Biochemist: The target is a polymerase beta nucleotidyltransferase domain-containing protein from unclassified Spirochaetota, possibly just one domain of it: MITKNEIKQKLREHSPLLKQYHVRRIGIFGSFVNGMQNEKSDIDLLVDFSDTITLFDYVHLADSITSFMNKNVDLIDVDGIRPVIKDHILNEVEWIEGL

The starting nanobody, numbered sequentially along its chain, is: QVQLQESGGGLVQAGGSLTLSCAVSGLTVSDYAMGWFRQAPGKEREFVAAIARILDSTYYTDSVKGRFTISRDNAKNTVFLQMNSLKPEDTAVYYCAANPRGNVALVIKGSPDNYWGQGTQVTVSS

In silico complex, binder last:
């Protein structure tokens, strides 16, 4: 089972791809942060973009991350989160250092 | 076994509002990424809106931002599309979609693995 640290390492290894898609920061949240993950758990990632990207590019980014993780990834745009819960979620996310 | 049933379509004047519903059976909407697509006559089906499985994060095509709102009611196992400030260009058959892997990006791109409803007609007259 992939670990939180392995997820972080794979994201760092693919920093040029993330920069190509204007990723300002990317973080892990959900089951992999609270320790409730199992073998069937998707990887939940929160992404914050420095510039506008198209939905087409968003989908390509998600597909690319899924490919190098070799596991289902649900990529969530920070700007799409409901305002009422956004601050709570941002306090829980583990942002990746060294991108 | 999975059924997505759209309703709420109809004829409306430009500037008006409609609420579409997608009643779902055979799956729990809170476990899936859900979305709406539309297809105008002679055009390909295009993405309209999606709501992620987690955090209820929402995504919209540019032409509907600020006018349309996707939401869900987990107690009713139903997804909604609130359409305000309707334009003749919004005339289309609207389809509900769900991704069985829960992945919102697969909904947005119209993956062939998505479950699809039968559609509901929305007609906006000038």
């Amino acid at each position: 089972m992939i670990t939180k640290n392995e997820i972080k390492q794979k994201l760092r290894e693919h920093s040029p791809l993330l920069k190509q898609y204007h990723v300002r920061r990317i973080g892990i949240f959900g089951s992999f942060v609270n320790g409730m993950q199992n073998e069937k758990s998707d990887i939940d990632l929160l992404v914050d973009f420095s510039d506008t990207i198209t939905l087409f590019d968003y989908v390509h980014l998600a597909d690319s991350i899924t490919s190098f993780m070799n596991k289902n990834v649900d990529l969530i745009d920070v700007d799409g989160i409901r305002p009422v819960i956004k601050d709570h979620i941002l306090n829980e996310v583990e942002w990746i250092e060294g991108l | 076994q999975v059924q997505l049933q759209e309703s709420g379509g109809g004829l409306v004047q430009a500037g008006g509002s409609l609420t579409l519903s997608c009643a779902v059976s055979g799956l729990t909407v809170s476990d899936y990424a859900m979305g709406w697509f539309r297809q105008a006559p002679g055009k390909e089906r295009e993405f309209v809106a999606a709501i992620a499985r987690i955090l209820d994060s929402t995504y919209y095509t540019d032409s509907v931002k600020g006018r349309f709102t996707i939401s869900r009611d987990n107690a009713k196992n139903t997804v909604f599309l609130q359409m305000n400030s309707l334009k003749p260009e919004d005339t289309a058959v609207y389809y509900c979609a769900a991704n069985p892997r829960g992945n919102v990006a697969l909904v947005i791109k119209g993956s062939p693995d998505n479950y699809w409803g039968q559609g509901t007609q929305v007609t906006v007259s000038s």

Structural biologist: All the structures and effects here come from computation, and none from experiment.

Biochemist: Take S57A/N99Q. The binder's S57, in CDR2, hydrogen-bonds to the backbone of target D77 and G80, while N99 in CDR3 makes no lasting contact. What happens?

Structural biologist: The mutant is predicted to bind more tightly and becomes the working design. A57 rests against target I76 and G80, and Q99 stays clear. Binder R53 gains a salt bridge to target D42, while binder D56 stops packing on R82. A methyl may suit this partly nonpolar spot better than a hydroxyl.

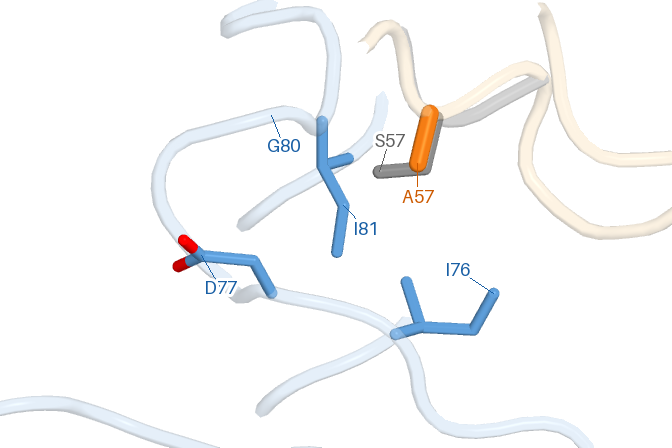
S57A beside target I76, D77, G80 and I81, with the old side chain gray, the new one orange and target residues blue. Dashes in these pictures mark polar contacts in a single prediction; the description keeps to bonds found in a majority of the models.

Biochemist: What about R101A/I108H in CDR3? R101 hydrogen-bonds through its backbone to target N72, and I108 lies against target L55 and V59.

Structural biologist: It is predicted to be strongly deleterious, with no reliable binding pose. Alanine retains the backbone, so I suspect the polar histidine, which poorly matches that hydrophobic helix surface.

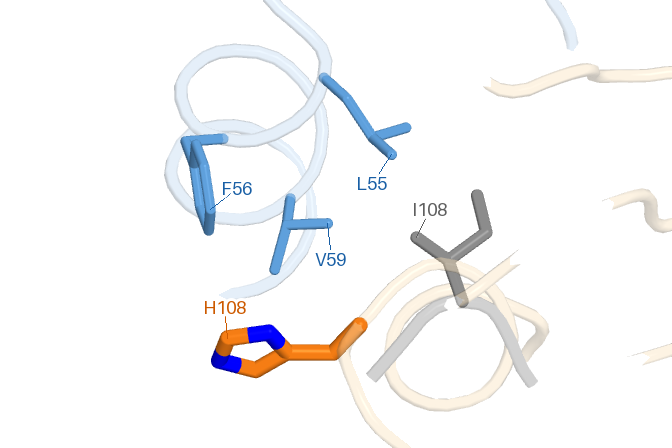
I108H with target L55, F56 and V59.

Biochemist: And Q99N/R101G? That changes the noncontacting Q99 and removes the side chain from the residue bonded to target N72.

Structural biologist: This one is predicted to be neutral, so the working design stays. N99 makes no lasting contact, and G101 keeps the backbone bond. The arginine side chain seems dispensable, which strengthens the case against H108.

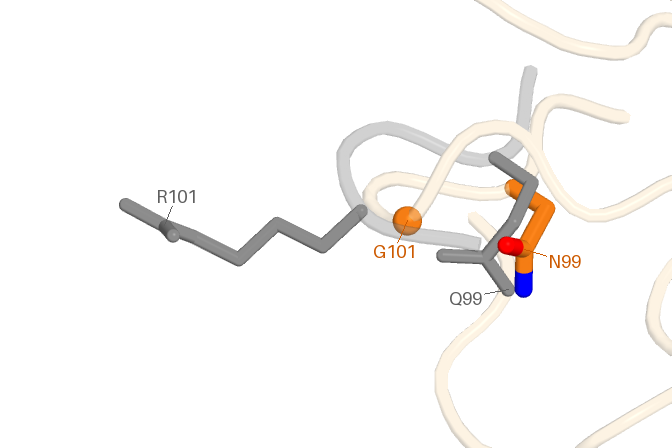
R101G and Q99N, with no target residue near enough to draw.

Biochemist: In R53I/N103G, the old R53 forms salt bridges with target D42, D44 and D74, and N103 hydrogen-bonds to the backbone of target V73. How does it fare?

Structural biologist: Binding is predicted to be much weaker, and no convincing complex forms. Isoleucine cannot balance the acidic cluster, and glycine has no side chain to reach V73. Either loss could matter.

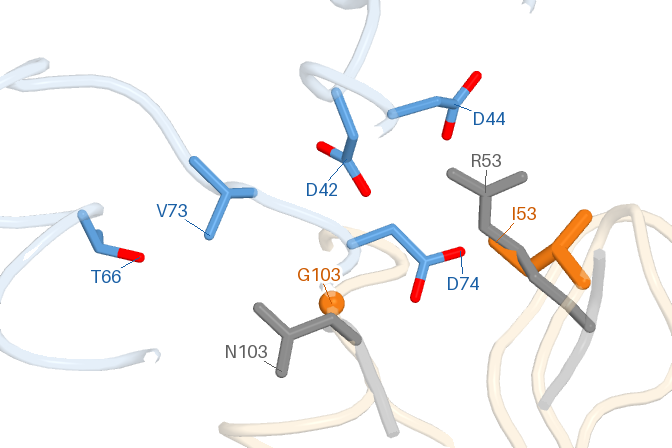
N103G and R53I with target D42, D44, V73 and D74.

Biochemist: R53P/I108V changes that same arginine, plus the isoleucine against target L55 and V59. What follows?

Structural biologist: The pair is predicted to be highly deleterious, again without a dependable pose. Proline removes the charge and constrains the loop, while valine shortens the hydrophobic reach. Losing R53 is a plausible common cause with the previous mutant.

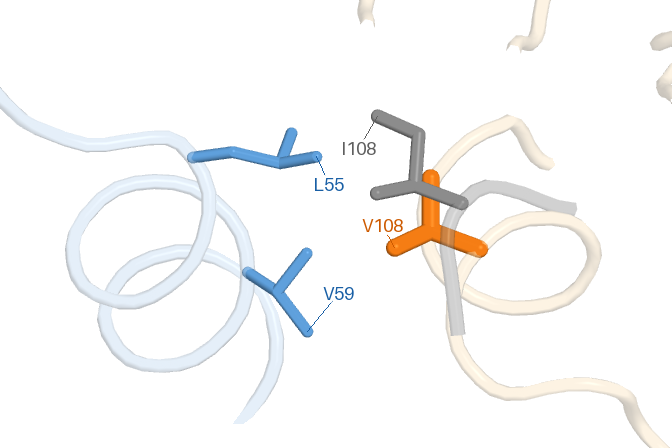
I108V with target L55 and V59.

Biochemist: Consider L55Q/V104H. The binder's own L55, in CDR2, nestles against target F29, I81 and I89. V104 only grazes target D74 and L75.

Structural biologist: The mutant is predicted to bind far more weakly and cannot be placed with confidence. Burying glutamine's amide among nonpolar side chains is probably costly, though the histidine may contribute.

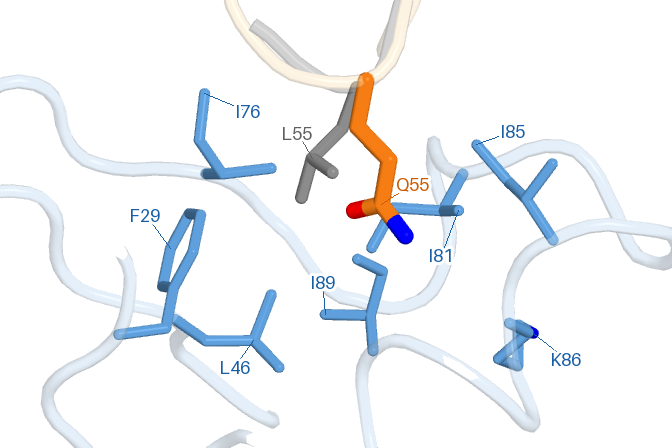
L55Q, laid onto the earlier design's pose, with target F29, I81 and I89.

Biochemist: How about L55I/N103E, changing the leucine in that pocket and the asparagine bonded to target V73?

Structural biologist: Weaker binding is predicted. I55 keeps the pocket contacts and adds target I76 and I85. E103 rests on N72 and V73 without the hydrogen bond and comes close to the negative D42, and binder R101 loses its bond to N72. Charge repulsion is a likely culprit, although isoleucine's shape could also matter.

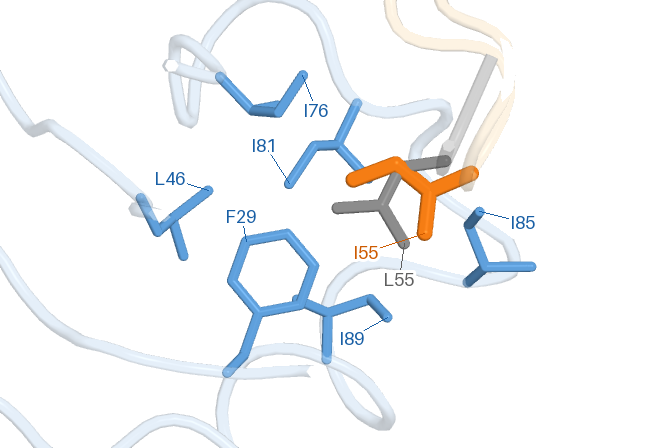
L55I with target F29, I76, I81, I85 and I89.

Biochemist: In I54F/N103H, CDR2's I54 starts against target F29, D44 and I76, and N103 has its bond to V73. What do the rings do?

Structural biologist: They are predicted to be severely deleterious, leaving no trustworthy pose. Phenylalanine may crowd its site, and histidine may not reproduce asparagine's hydrogen-bond geometry.

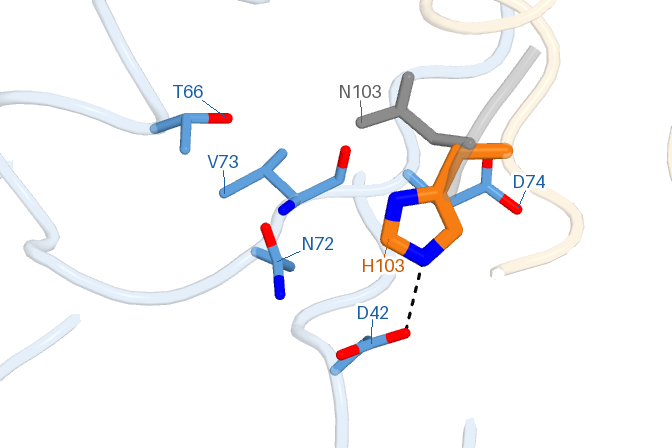
N103H with target D42, N72, V73 and D74.

Biochemist: And A52F/L55P? Binder A52 just brushes target I76, and binder L55 occupies the F29 pocket.

Structural biologist: The mutant is predicted to bind much more weakly, with no settled placement. Proline would fill less of the pocket and could distort CDR2, while a ring at 52 may lack room.

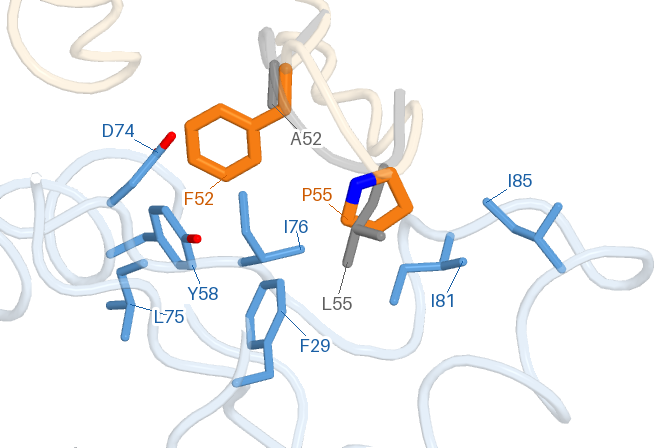
L55P and A52F, laid onto the earlier design's pose, with target F29, I76 and I81.

Biochemist: What of L55V/I108Q? These replace the binder's contacts with the F29 pocket and with the helix bearing target L55 and V59.

Structural biologist: A large loss of binding is predicted, and the pose is unresolved. Valine is shorter and glutamine is polar, so both hydrophobic contacts probably suffer.

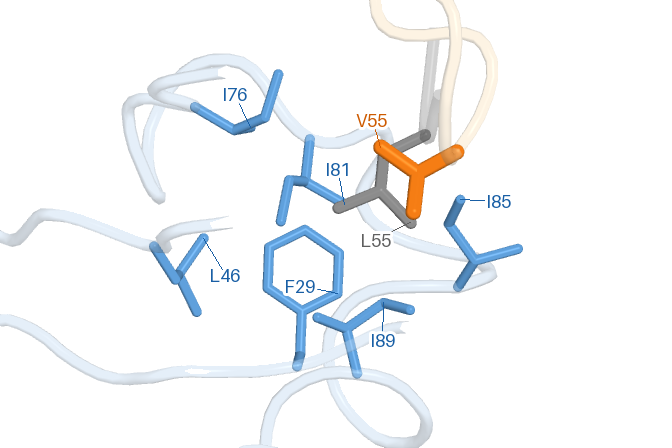
L55V with target F29, I81 and I89.

Biochemist: Then L55F/V107L. The leucine touches target F29, I81 and I89, while V107 in CDR3 has no persistent contact.

Structural biologist: This is predicted to be beneficial and becomes the working design. F55 meets the same residues, and L107 stays off the target. Binder I54 gains target D74, although the R53 bridge to D42, the R101 bond to N72 and the I108 contact with target L55 disappear. The ring may fill the pocket better, but an indirect effect of L107 remains possible.

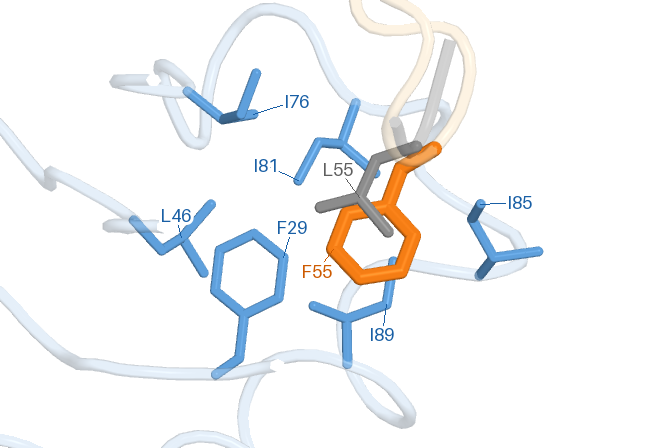
L55F with target F29, L46, I81 and I89.

Biochemist: How does I54W/A57H/L106T compare? I54 touches target F29, D44, D74 and I76, A57 sits on G80, and CDR3's L106 skims N72.

Structural biologist: It is predicted to bind far more weakly. W54 adds target G30 and a hydrogen bond to D44, H57 adds I76 and D77 with a bond to the latter's backbone, and T106 loses contact. However, binder T58 loses its backbone bond to G80, and binder Y59 loses its packing and bond to D77. The bulky rings probably push that stretch of CDR2 out of position.

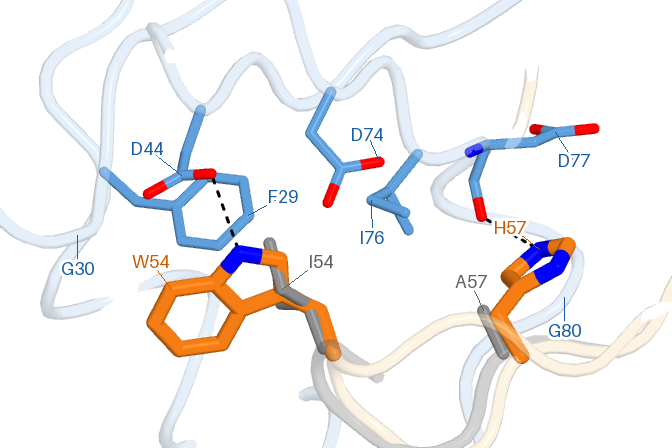
I54W and A57H with target F29, D44, I76, D77 and G80.

Biochemist: Take A57N/N103K/L106Q. A57 sits on target G80, N103 now hydrogen-bonds to N72 and V73, and L106 lightly touches N72.

Structural biologist: The combination is predicted to be strongly deleterious. N57 contacts target I76, G80 and I81 and bonds to the D77 backbone. K103 lies against N72 and V73 without hydrogen bonds, and Q106 is out of contact. Since both charges at 103 lose the V73 bond, that bond may matter more than charge. N57 could also be too large or polar.

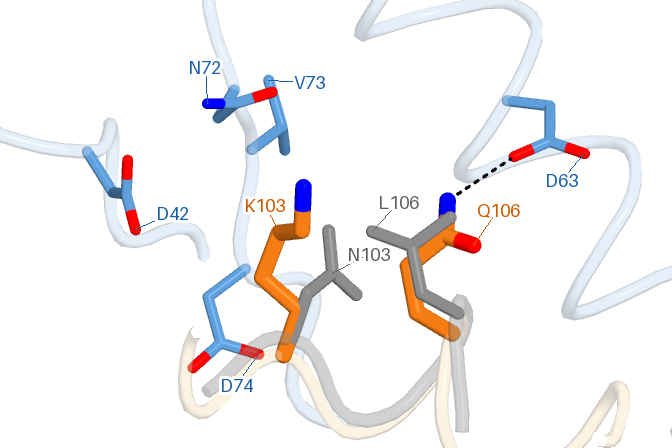
N103K and L106Q with target D42, D63, N72 and V73.

Biochemist: What about I54L/D56Y/A57W, all in CDR2? I54 lies by target F29, D44, D74 and I76, D56 grazes G80, and A57 rests on it.

Structural biologist: Much weaker binding is predicted. W57 spreads over target I76, D77 and G80, but L54 and Y56 make no lasting contact. Despite gains elsewhere, including an R101 salt bridge to target D42, binder T58 and Y59 again lose their hold on G80 and D77. That repetition points to bulk at 57.

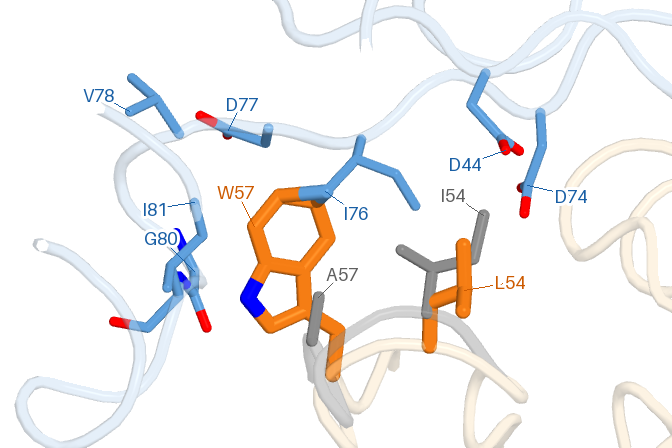
A57W and I54L with target D44, I76, D77 and G80.

Biochemist: And D56G/L106Y, where the old residues make only glancing contact with target G80 and N72, respectively?

Structural biologist: The mutant is predicted to bind more weakly. G56 still skims G80, and Y106 only brushes target D63, T66 and N72. The contacts don't explain the loss, though glycine might loosen the loop.

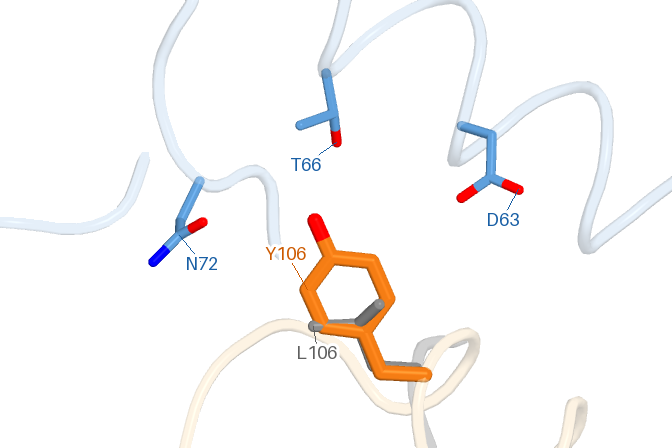
L106Y with target D63, T66 and N72.

Biochemist: Consider I54L/V104I/S111D. I54 touches target F29, D44, D74 and I76, V104 bonds through its backbone to D74, and CDR3's S111 has no regular contact.

Structural biologist: It is predicted to bind more tightly and takes over as the working design. L54 contacts just D44 and I76, I104 keeps the backbone bond, D111 stays clear, and binder R101 now leans on target N72. These contacts don't show which edit helps. Leucine is evidently tolerated at 54, so its earlier loss of contact probably reflects the accompanying edits.

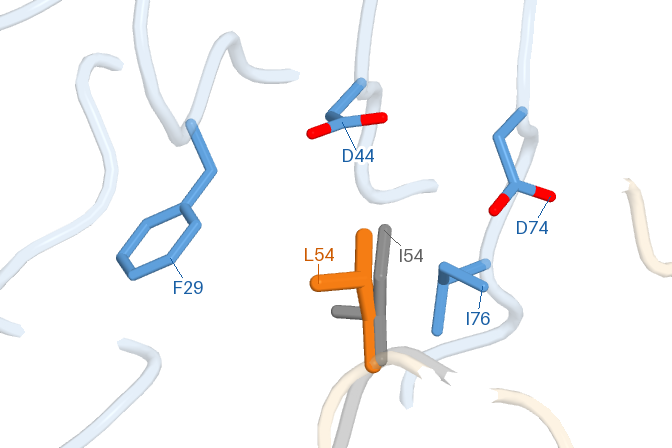
I54L with target F29, D44, D74 and I76.

Biochemist: What happens with F55R/Y59F? F55 sits among target F29, L46, I81 and I89. CDR2's Y59 lies against target L55, Y58 and D77, hydrogen-bonding to Y58 and the D77 backbone.

Structural biologist: The edits are predicted to be highly deleterious, and no credible pose emerges. Arginine would bury a charge in a hydrophobic pocket, and phenylalanine lacks tyrosine's hydrogen-bonding hydroxyl. Either could be responsible.

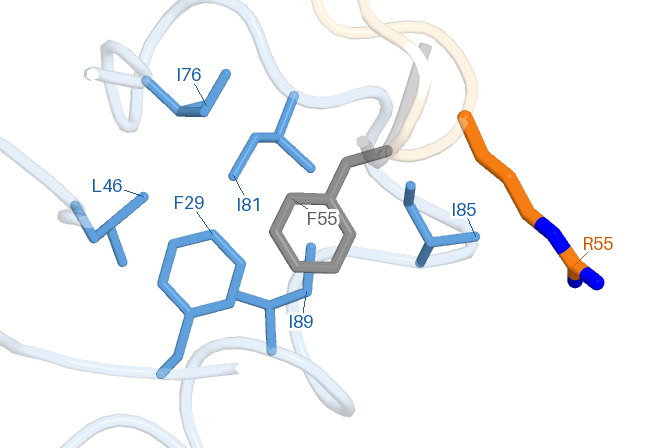
F55R with target F29, L46, I81 and I89.

Biochemist: And L54F/A57S? L54 rests on target D44 and I76, and A57 on G80.

Structural biologist: This mutant is predicted to bind far more weakly. F54 adds target F29, and S57 regains its bond to the D77 backbone, so the contacts alone don't explain it. Still, every mutant with a ring at 54 fares badly, which suggests crowding, and serine may give back the earlier gain.

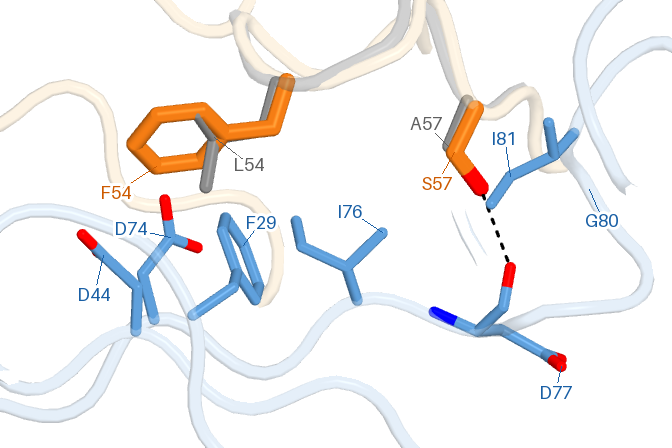
L54F and A57S with target F29, D44, I76, D77 and G80.

Biochemist: Which design comes out best overall?

Structural biologist: The working design, carrying I54L/L55F/S57A/N99Q/V104I/V107L/S111D. It is predicted to bind much more tightly than the start, with a confidently modelled interface: QVQLQESGGGLVQAGGSLTLSCAVSGLTVSDYAMGWFRQAPGKEREFVAAIARLFDATYYTDSVKGRFTISRDNAKNTVFLQMNSLKPEDTAVYYCAAQPRGNIALLIKGDPDNYWGQGTQVTVSS

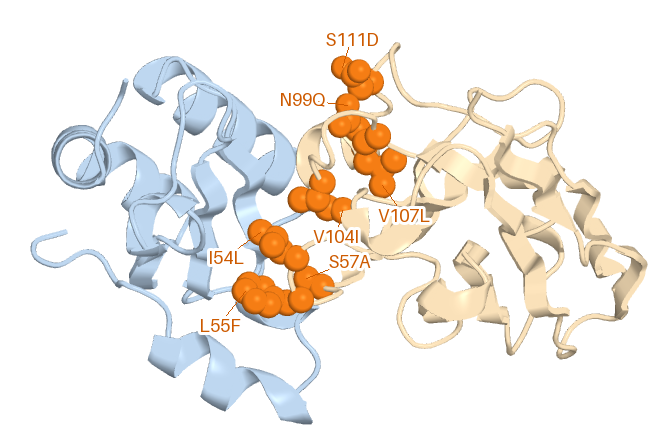
The final complex, with the target pale blue, the binder pale orange and side chains that differ from the start as orange spheres.

Biochemist: So what does this target want from a binder?

Structural biologist: The predictions favor a CDR2 with arginine at 53 facing target D44 and D74, an aliphatic residue at 54, and phenylalanine at 55 in the pocket of F29, L46, I81 and I89. A small alanine at 57 appears to leave room for binder T58 to bond to target G80, and binder Y59 to target Y58 and D77.

In CDR3, they favor asparagine at 103 for the target's V73 backbone and isoleucine at 108 against target V59. Binder I104's backbone bond to D74, K109's salt bridge to D63 and framework F47's contact with target L55 complete the interface, while the side chain at 101 seems to matter little.

Because the edits come in groups, these assignments are inferences. The predictions argue against losing R53 or N103, rings at 54, bulk at 57, and smaller or polar residues at 55 and 108. Added contacts are a poor trade when they displace the hydrogen bonds to the target's backbone.